Scientist: The site on Penicillium profilin mixes nonpolar side chains with amides and charged groups, across helices, strands and a loop. How can a nanobody cover the greasy parts without leaving buried polar groups short of partners?

The target is: MSWQGWVDQTLVGSTKIDKAAIFSAAGDALLATSAGFNVQQGEVQCILRGFEDSIPLYSGGLYVAGEKLMVTKADDQSIFAEKGKEGVCVVRSSQSIVIAHYPETVQPREAASIVGQLANYLTSIGY

The starting nanobody, numbered sequentially rather than by an antibody scheme, is: QVQLQESGGGLVQAGGSLRLSCAASGITIKFLNLAWYRQTPGKQRERIAIIDPDGSTDYVDSVKGRFTISRDDAKNTMYLQMNSLIPEDTAVYYCNLEFDAITFTAEFWGRGTQVTVSS

Folding the sequences together gives this model.
Amino acid sequence: MSWQGWVDQTLVGSTKIDKAAIFSAAGDALLATSAGFNVQQGEVQCILRGFEDSIPLYSGGLYVAGEKLMVTKADDQSIFAEKGKEGVCVVRSSQSIVIAHYPETVQPREAASIVGQLANYLTSIGY
Amino acid sequence: QVQLQESGGGLVQAGGSLRLSCAASGITIKFLNLAWYRQTPGKQRERIAIIDPDGSTDYVDSVKGRFTISRDDAKNTMYLQMNSLIPEDTAVYYCNLEFDAITFTAEFWGRGTQVTVSS
Repeated sequence: MSWQGWVDQTLVGSTKIDKAAIFSAAGDALLATSAGFNVQQGEVQCILRGFEDSIPLYSGGLYVAGEKLMVTKADDQSIFAEKGKEGVCVVRSSQSIVIAHYPETVQPREAASIVGQLANYLTSIGY
Repeated sequence: QVQLQESGGGLVQAGGSLRLSCAASGITIKFLNLAWYRQTPGKQRERIAIIDPDGSTDYVDSVKGRFTISRDDAKNTMYLQMNSLIPEDTAVYYCNLEFDAITFTAEFWGRGTQVTVSS
């Protein structure tokens, strides 16, 4: 399956993720994105720094596609952030960064399950 | 490369306890269902305990109340605490990581650890 296939079919096609993008592990290349989800390269670099040091994320928040979100949980593999009842789930694989937005009708753990399992699967096949 | 390494098996007298560990490398266990299986010679592997990412657990009746599955996602390790062991618990015990079968068809197994309960 292609990178765009992972975004369109696995993520958006799940009906739990409404916008998604996948970047290279270094954050320097956009591999795929859903229509209209304009995650900026500077925002991805902030995500990468947050995987290394999450403290600034908790105090300053996270910007994704121009929207500021409040970080609720972050570690070296995943970052969760919310704006009201909607939010963003970011999980890294060995060769990529998966960024997904979920609407207010979706619980964060439902989004985490789909995004986290995709990232784990990509790692298991070398990506 | 994904690897699962069981440890903690061995010989124990009836009524005793063992704690099995399963350490994962090459993949994070966070977000996965984790399970322990066991197999006696000539029988199919039996799933005896499962724990989901939220920490919810389920057990087969033969071990319920005696065995406890747990996970430590920060250490990338799951455990099986086995108390009040009986000779019928003698088996090779395997750890298992499982993706949701609808979206992904991958699962991973350890090589197994022998548990022998003497009377």

Colleague: All structures and binding effects here are computed, with no experimental test behind them. Each mutant is compared with the parent sequence, meaning the best design so far.

Scientist: What does Lys30Arg do in the binder's CDR1?

Colleague: Computed binding goes down. Arginine keeps the positive charge on a broader group, but neither design has a reliable placement on profilin, so contacts cannot explain the drop.

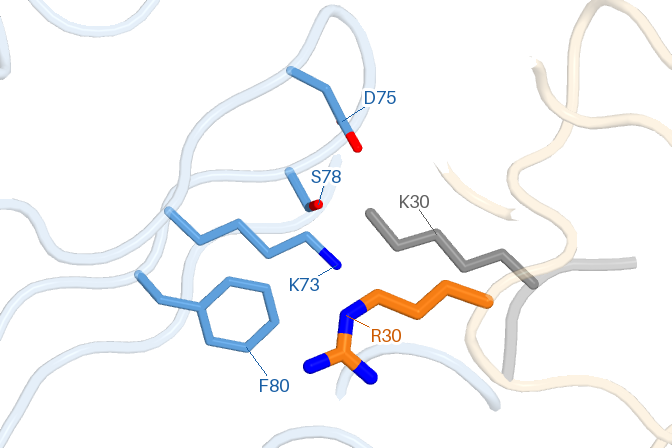
Lys30Arg, with the old side chain gray, the new one orange, and target Lys73, Asp75, Ser78 and Phe80 blue. Only one of the repeated predictions is pictured each time, with dashes for its possible hydrogen bonds; the description keeps to bonds found in a majority of the models.

Scientist: And Phe99Tyr, in CDR3?

Colleague: Predicted binding is weaker. The ring gains a hydroxyl, but its surroundings are uncertain in both models.

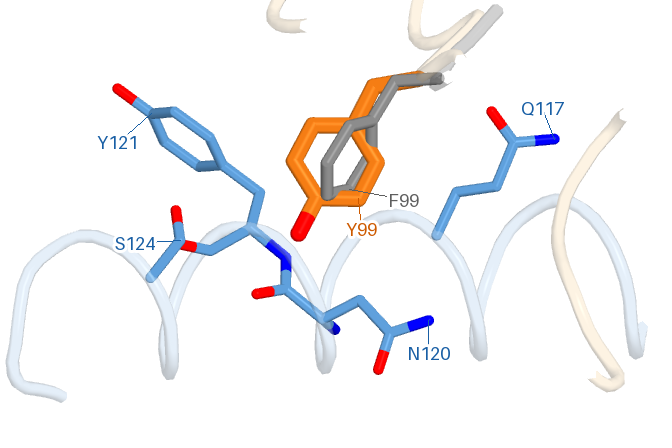
Phe99Tyr with target Gln117, Asn120, Tyr121 and Ser124.

Scientist: What about a larger ring in CDR3, Phe104Trp?

Colleague: It is predicted to be deleterious. The extra aromatic surface leaves the binder's position unresolved.

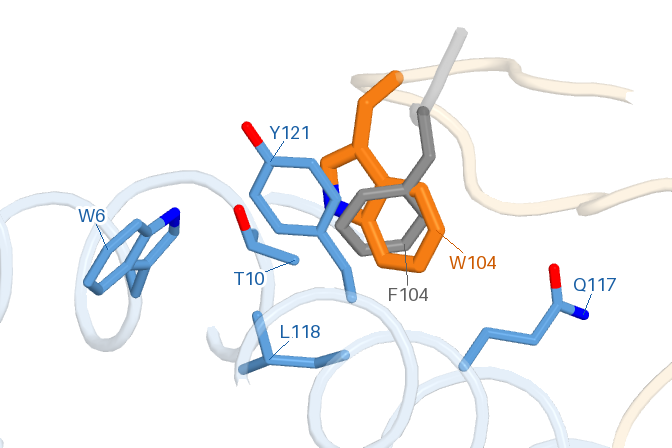
Phe104Trp with target Trp6, Thr10, Gln117, Leu118 and Tyr121.

Scientist: And a small polar residue there, Phe104Ser?

Colleague: Computed binding goes down again. The ring is gone, and there is no dependable geometry to interpret.

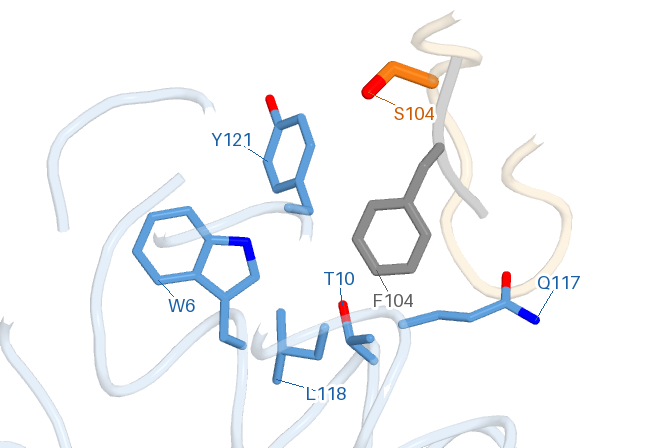
Phe104Ser with target Trp6, Thr10, Gln117, Leu118 and Tyr121.

Scientist: How does Lys30Asn/Phe99Thr/Phe108Ser fare?

Colleague: This mutant has weaker predicted binding. It removes a CDR1 charge and two CDR3 rings together, and without a credible complex, no single loss can be blamed.

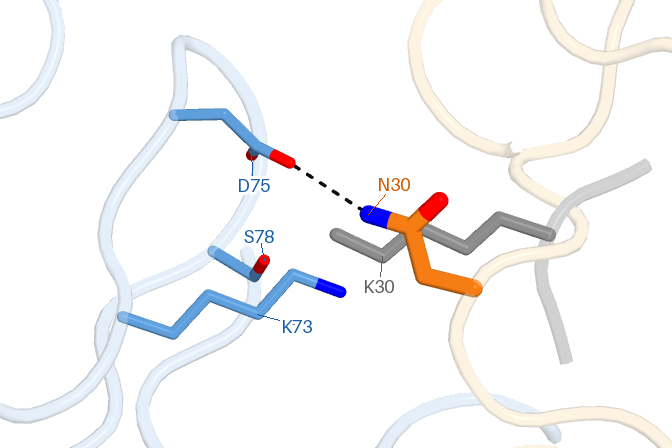
Lys30Asn with target Lys73, Asp75 and Ser78.

Scientist: What about Lys30Arg/Leu32Tyr/Asp100Glu?

Colleague: The combination is predicted to be deleterious. These CDR1 and CDR3 side chains all grow without changing charge, and where they meet the target remains unclear.

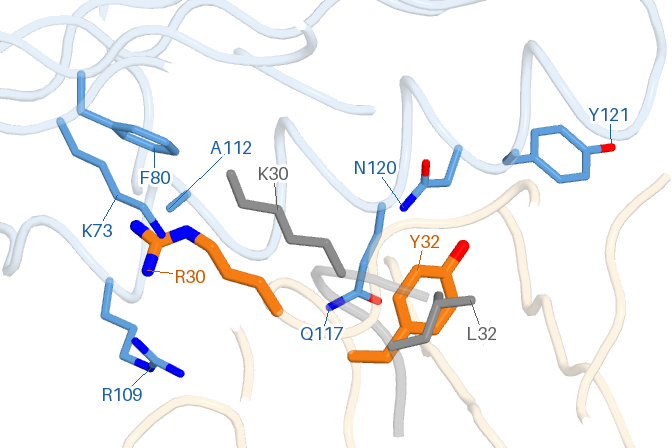
Lys30Arg/Leu32Tyr with target residues including Lys73, Phe80, Gln117 and Asn120.

Scientist: And Leu32Met, in CDR1?

Colleague: Computed binding goes up sharply, and this mutant becomes the parent sequence. The previously unplaced binder now has a well-defined position, with Met32 against target Asn120. Methionine is flexible and lacks leucine's branch, so it may fit more easily beside that helix.

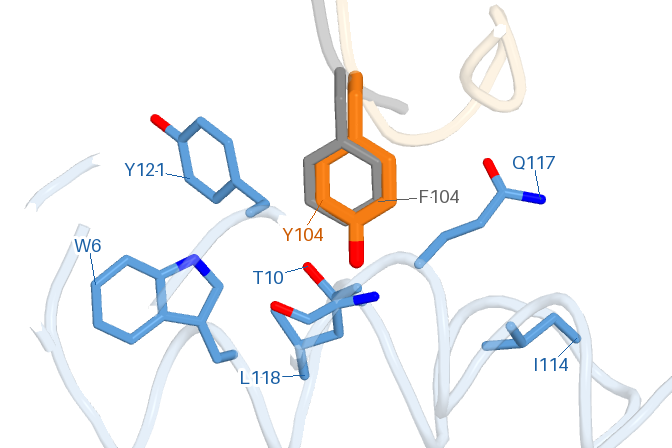
Phe104Tyr with target Trp6, Thr10, Ile114, Gln117, Leu118 and Tyr121.

Scientist: One mutant of the starting sequence comes just before Leu32Met: Phe104Tyr, in CDR3. How does it compare with the start?

Colleague: Its predicted binding is weaker, and the added hydroxyl has no trustworthy contacts to explain why. Only Leu32Met carries forward from these mutants.

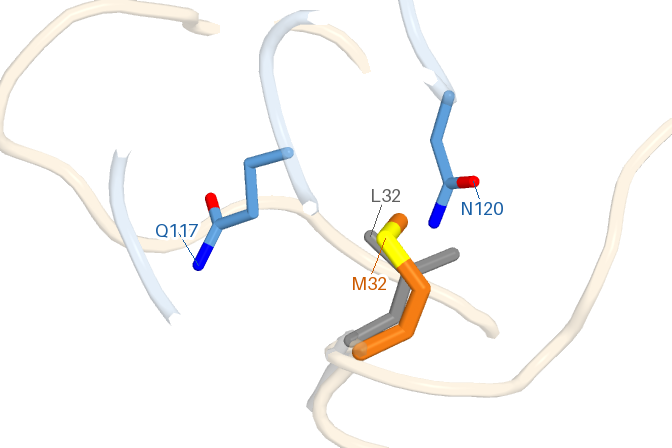
Leu32Met with target Gln117 and Asn120.

Scientist: With Met32 in place, what does Thr28Val/Lys30Arg/Phe99Ile do?

Colleague: Predicted binding is weaker. Binder Lys30 has a salt bridge to target Asp75, a hydrogen bond to Ser78 and a backbone hydrogen bond to Asn120. Arg30 loses these and lies against target Phe80 and the similarly charged Lys73. Ile99 keeps the phenylalanine's contacts with target Asn120 and Tyr121 but loses Gln117.

In CDR1, Val28 retains a backbone hydrogen bond to target Asn120 and adds contact with Gln77. Binder Ile102 also reaches target Ser14, while binder Thr103 touches Met1 and hydrogen-bonds to Thr10. The losses plausibly outweigh these gains, though the edits are not separated.

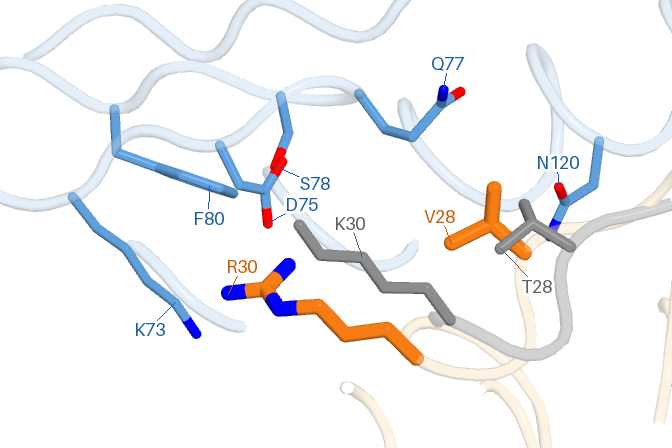
Thr28Val/Lys30Arg with target Lys73, Asp75, Gln77, Ser78, Phe80 and Asn120.

Scientist: What happens with Phe31Leu, in CDR1?

Colleague: Computed binding goes down steeply. Phe31 rests on target Val91, Ala112 and Gly116, whereas the leucine mutant has no reliable placement. A broad, flat ring probably covers these small residues in a way leucine cannot.

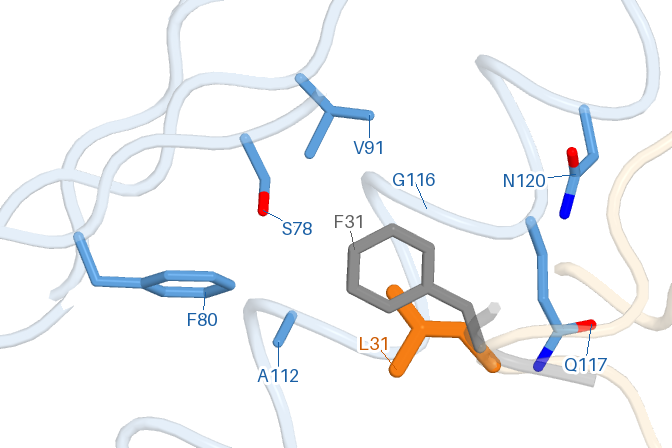
Phe31Leu with target residues including Val91, Ala112 and Gly116.

Scientist: And Lys30His?

Colleague: It is predicted to be deleterious. Lysine's bonds to target Asp75, Ser78 and Asn120 give way to a glancing contact with Lys73, and binder framework residue Val2 loses target Ser124. Histidine is shorter and mostly uncharged, so it likely makes a poor partner for the aspartate.

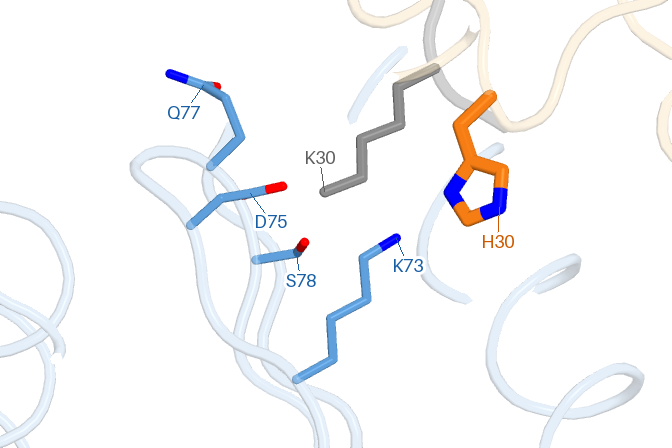
Lys30His with target Lys73, Asp75, Gln77 and Ser78.

Scientist: How about Phe108Tyr, in CDR3?

Colleague: Predicted binding is much weaker. Phe108 leans on target Ser124, and with tyrosine the whole arrangement becomes uncertain. That contact does not explain so large an effect.

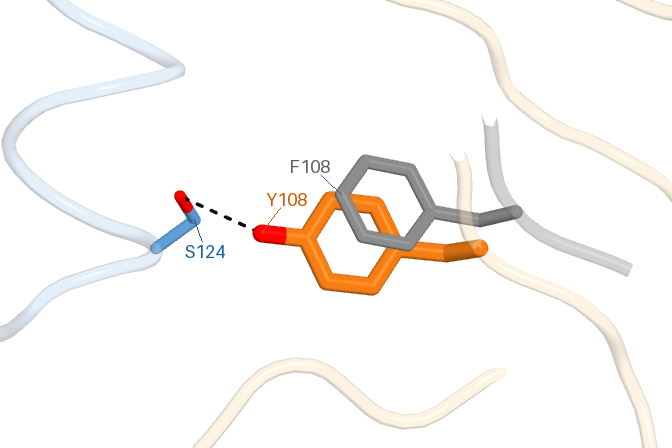
Phe108Tyr with target Ser124.

Scientist: What does Phe99Tyr do in this parent sequence?

Colleague: It is predicted to be strongly deleterious. Phe99 sits against target Gln117, Asn120 and Tyr121, and the mutant loses its defined position. Perhaps the hydroxyl finds neither room nor a partner there, which would also fit the earlier result.

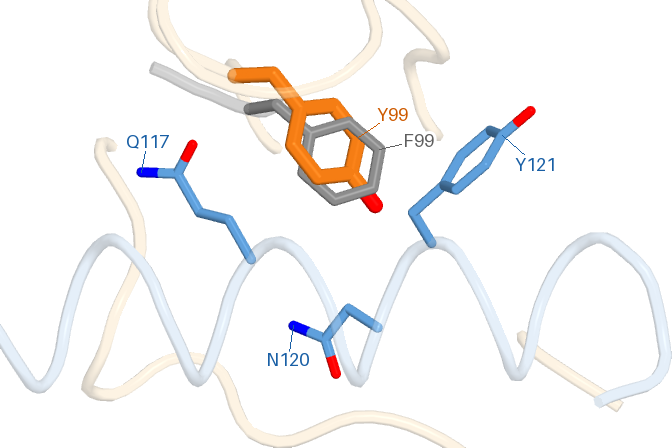
Phe99Tyr with target Gln117, Asn120 and Tyr121.

Scientist: And Ile27Trp, in CDR1?

Colleague: Computed binding goes down. Ile27 packs against target Asn120, while tryptophan only grazes Asn120 and Ser124. Binder Val2 gains contact with target Thr123, and binder Met32 with Gln117, but the bulky ring seems to fit less well.

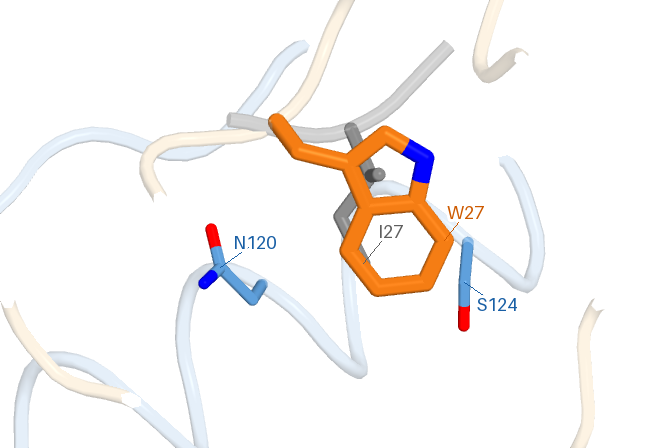
Ile27Trp with target Asn120 and Ser124.

Scientist: What about its neighbor, Thr28Arg?

Colleague: Predicted binding is stronger, so Arg28 joins Met32 in the parent sequence. It keeps threonine's backbone hydrogen bond to target Asn120, and adds a salt bridge to Asp76 and packing against Gln77. The gain probably comes from a long, positive side chain reaching this acidic loop.

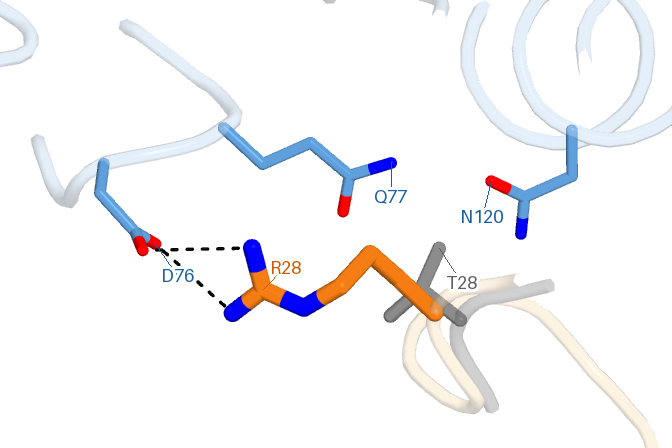
Thr28Arg with target Asp76, Gln77 and Asn120.

Scientist: How does Asp54Leu/Asp100Lys/Phe108Tyr compare?

Colleague: It is predicted to be about neutral, and the parent sequence stays. In CDR2, Leu54 trades a salt bridge with target Arg109 for packing against it. Lys100 keeps the backbone hydrogen bond to target Gln117, and Tyr108 still meets Ser124. Binder Phe31 gains target Phe80, binder Thr103 gains Met1 and Gln9, and binder Phe99 loses Gln117. These changes may cancel out, and the earlier cost of Tyr108 appears to depend on the surrounding sequence.

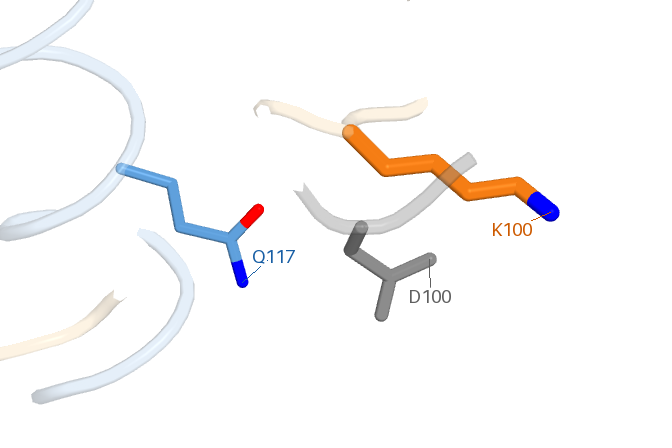
Asp100Lys with target Gln117.

Scientist: And Met32Gln/Ala101Gly/Thr103Val?

Colleague: Computed binding goes up, and all three edits are kept. Gln32 preserves methionine's packing against target Asn120 and adds a hydrogen bond to it. In CDR3, neither alanine nor glycine at 101 holds a steady contact, while Val103 brushes target Thr10 where threonine has no lasting partner. Pairing two amides is a plausible source of the gain, but no mutant isolates it.

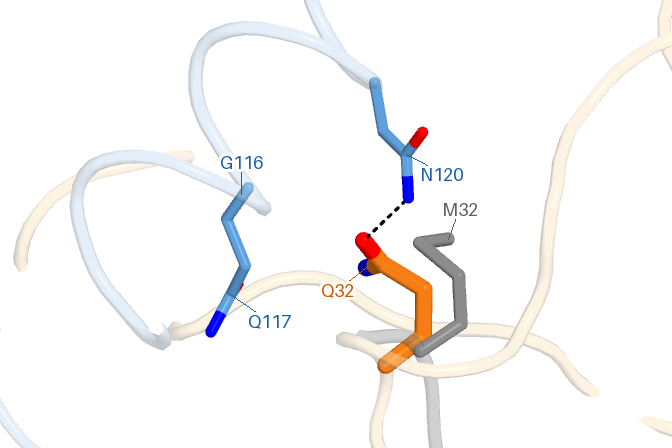
Met32Gln with target Gly116, Gln117 and Asn120.

Scientist: Which design comes out best overall?

Colleague: The one carrying Thr28Arg/Leu32Gln/Ala101Gly/Thr103Val, with a confidently modeled interface and far stronger predicted binding than the start.

Its sequence is: QVQLQESGGGLVQAGGSLRLSCAASGIRIKFQNLAWYRQTPGKQRERIAIIDPDGSTDYVDSVKGRFTISRDDAKNTMYLQMNSLIPEDTAVYYCNLEFDGIVFTAEFWGRGTQVTVSS

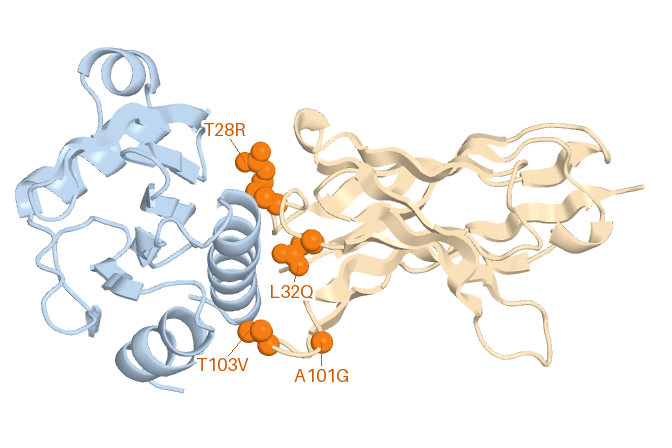
The final complex, with the target pale blue, the binder pale orange, and side chains that differ from the start as orange spheres.

Scientist: So what does this target want from a binder?

Colleague: The predictions favor complementary charges around a well-packed helix. Binder Arg28 and Lys30 pair with target Asp76 and Asp75. Binder Asp54 pairs with target Arg109, although it is replaceable in one combination.

Target Asn120 gathers binder Ile27, Arg28, Gln32 and Phe99 around it. At binder position 32, the models favor a slender, flexible side chain, either methionine or, with its accompanying edits, glutamine.

Phenylalanines supply much of the packing. Binder Phe31 covers target Val91, Ala112 and Gly116, binder Phe99 and Phe104 share target Gln117 and Tyr121, and binder Phe108 meets target Ser124.

The predictions argue against arginine or histidine at binder position 30, tryptophan at 27, leucine at 31 and tyrosine at 99, while tyrosine at 108 is risky. They also favor keeping Phe104, though that preference rests on mutants whose placement is uncertain.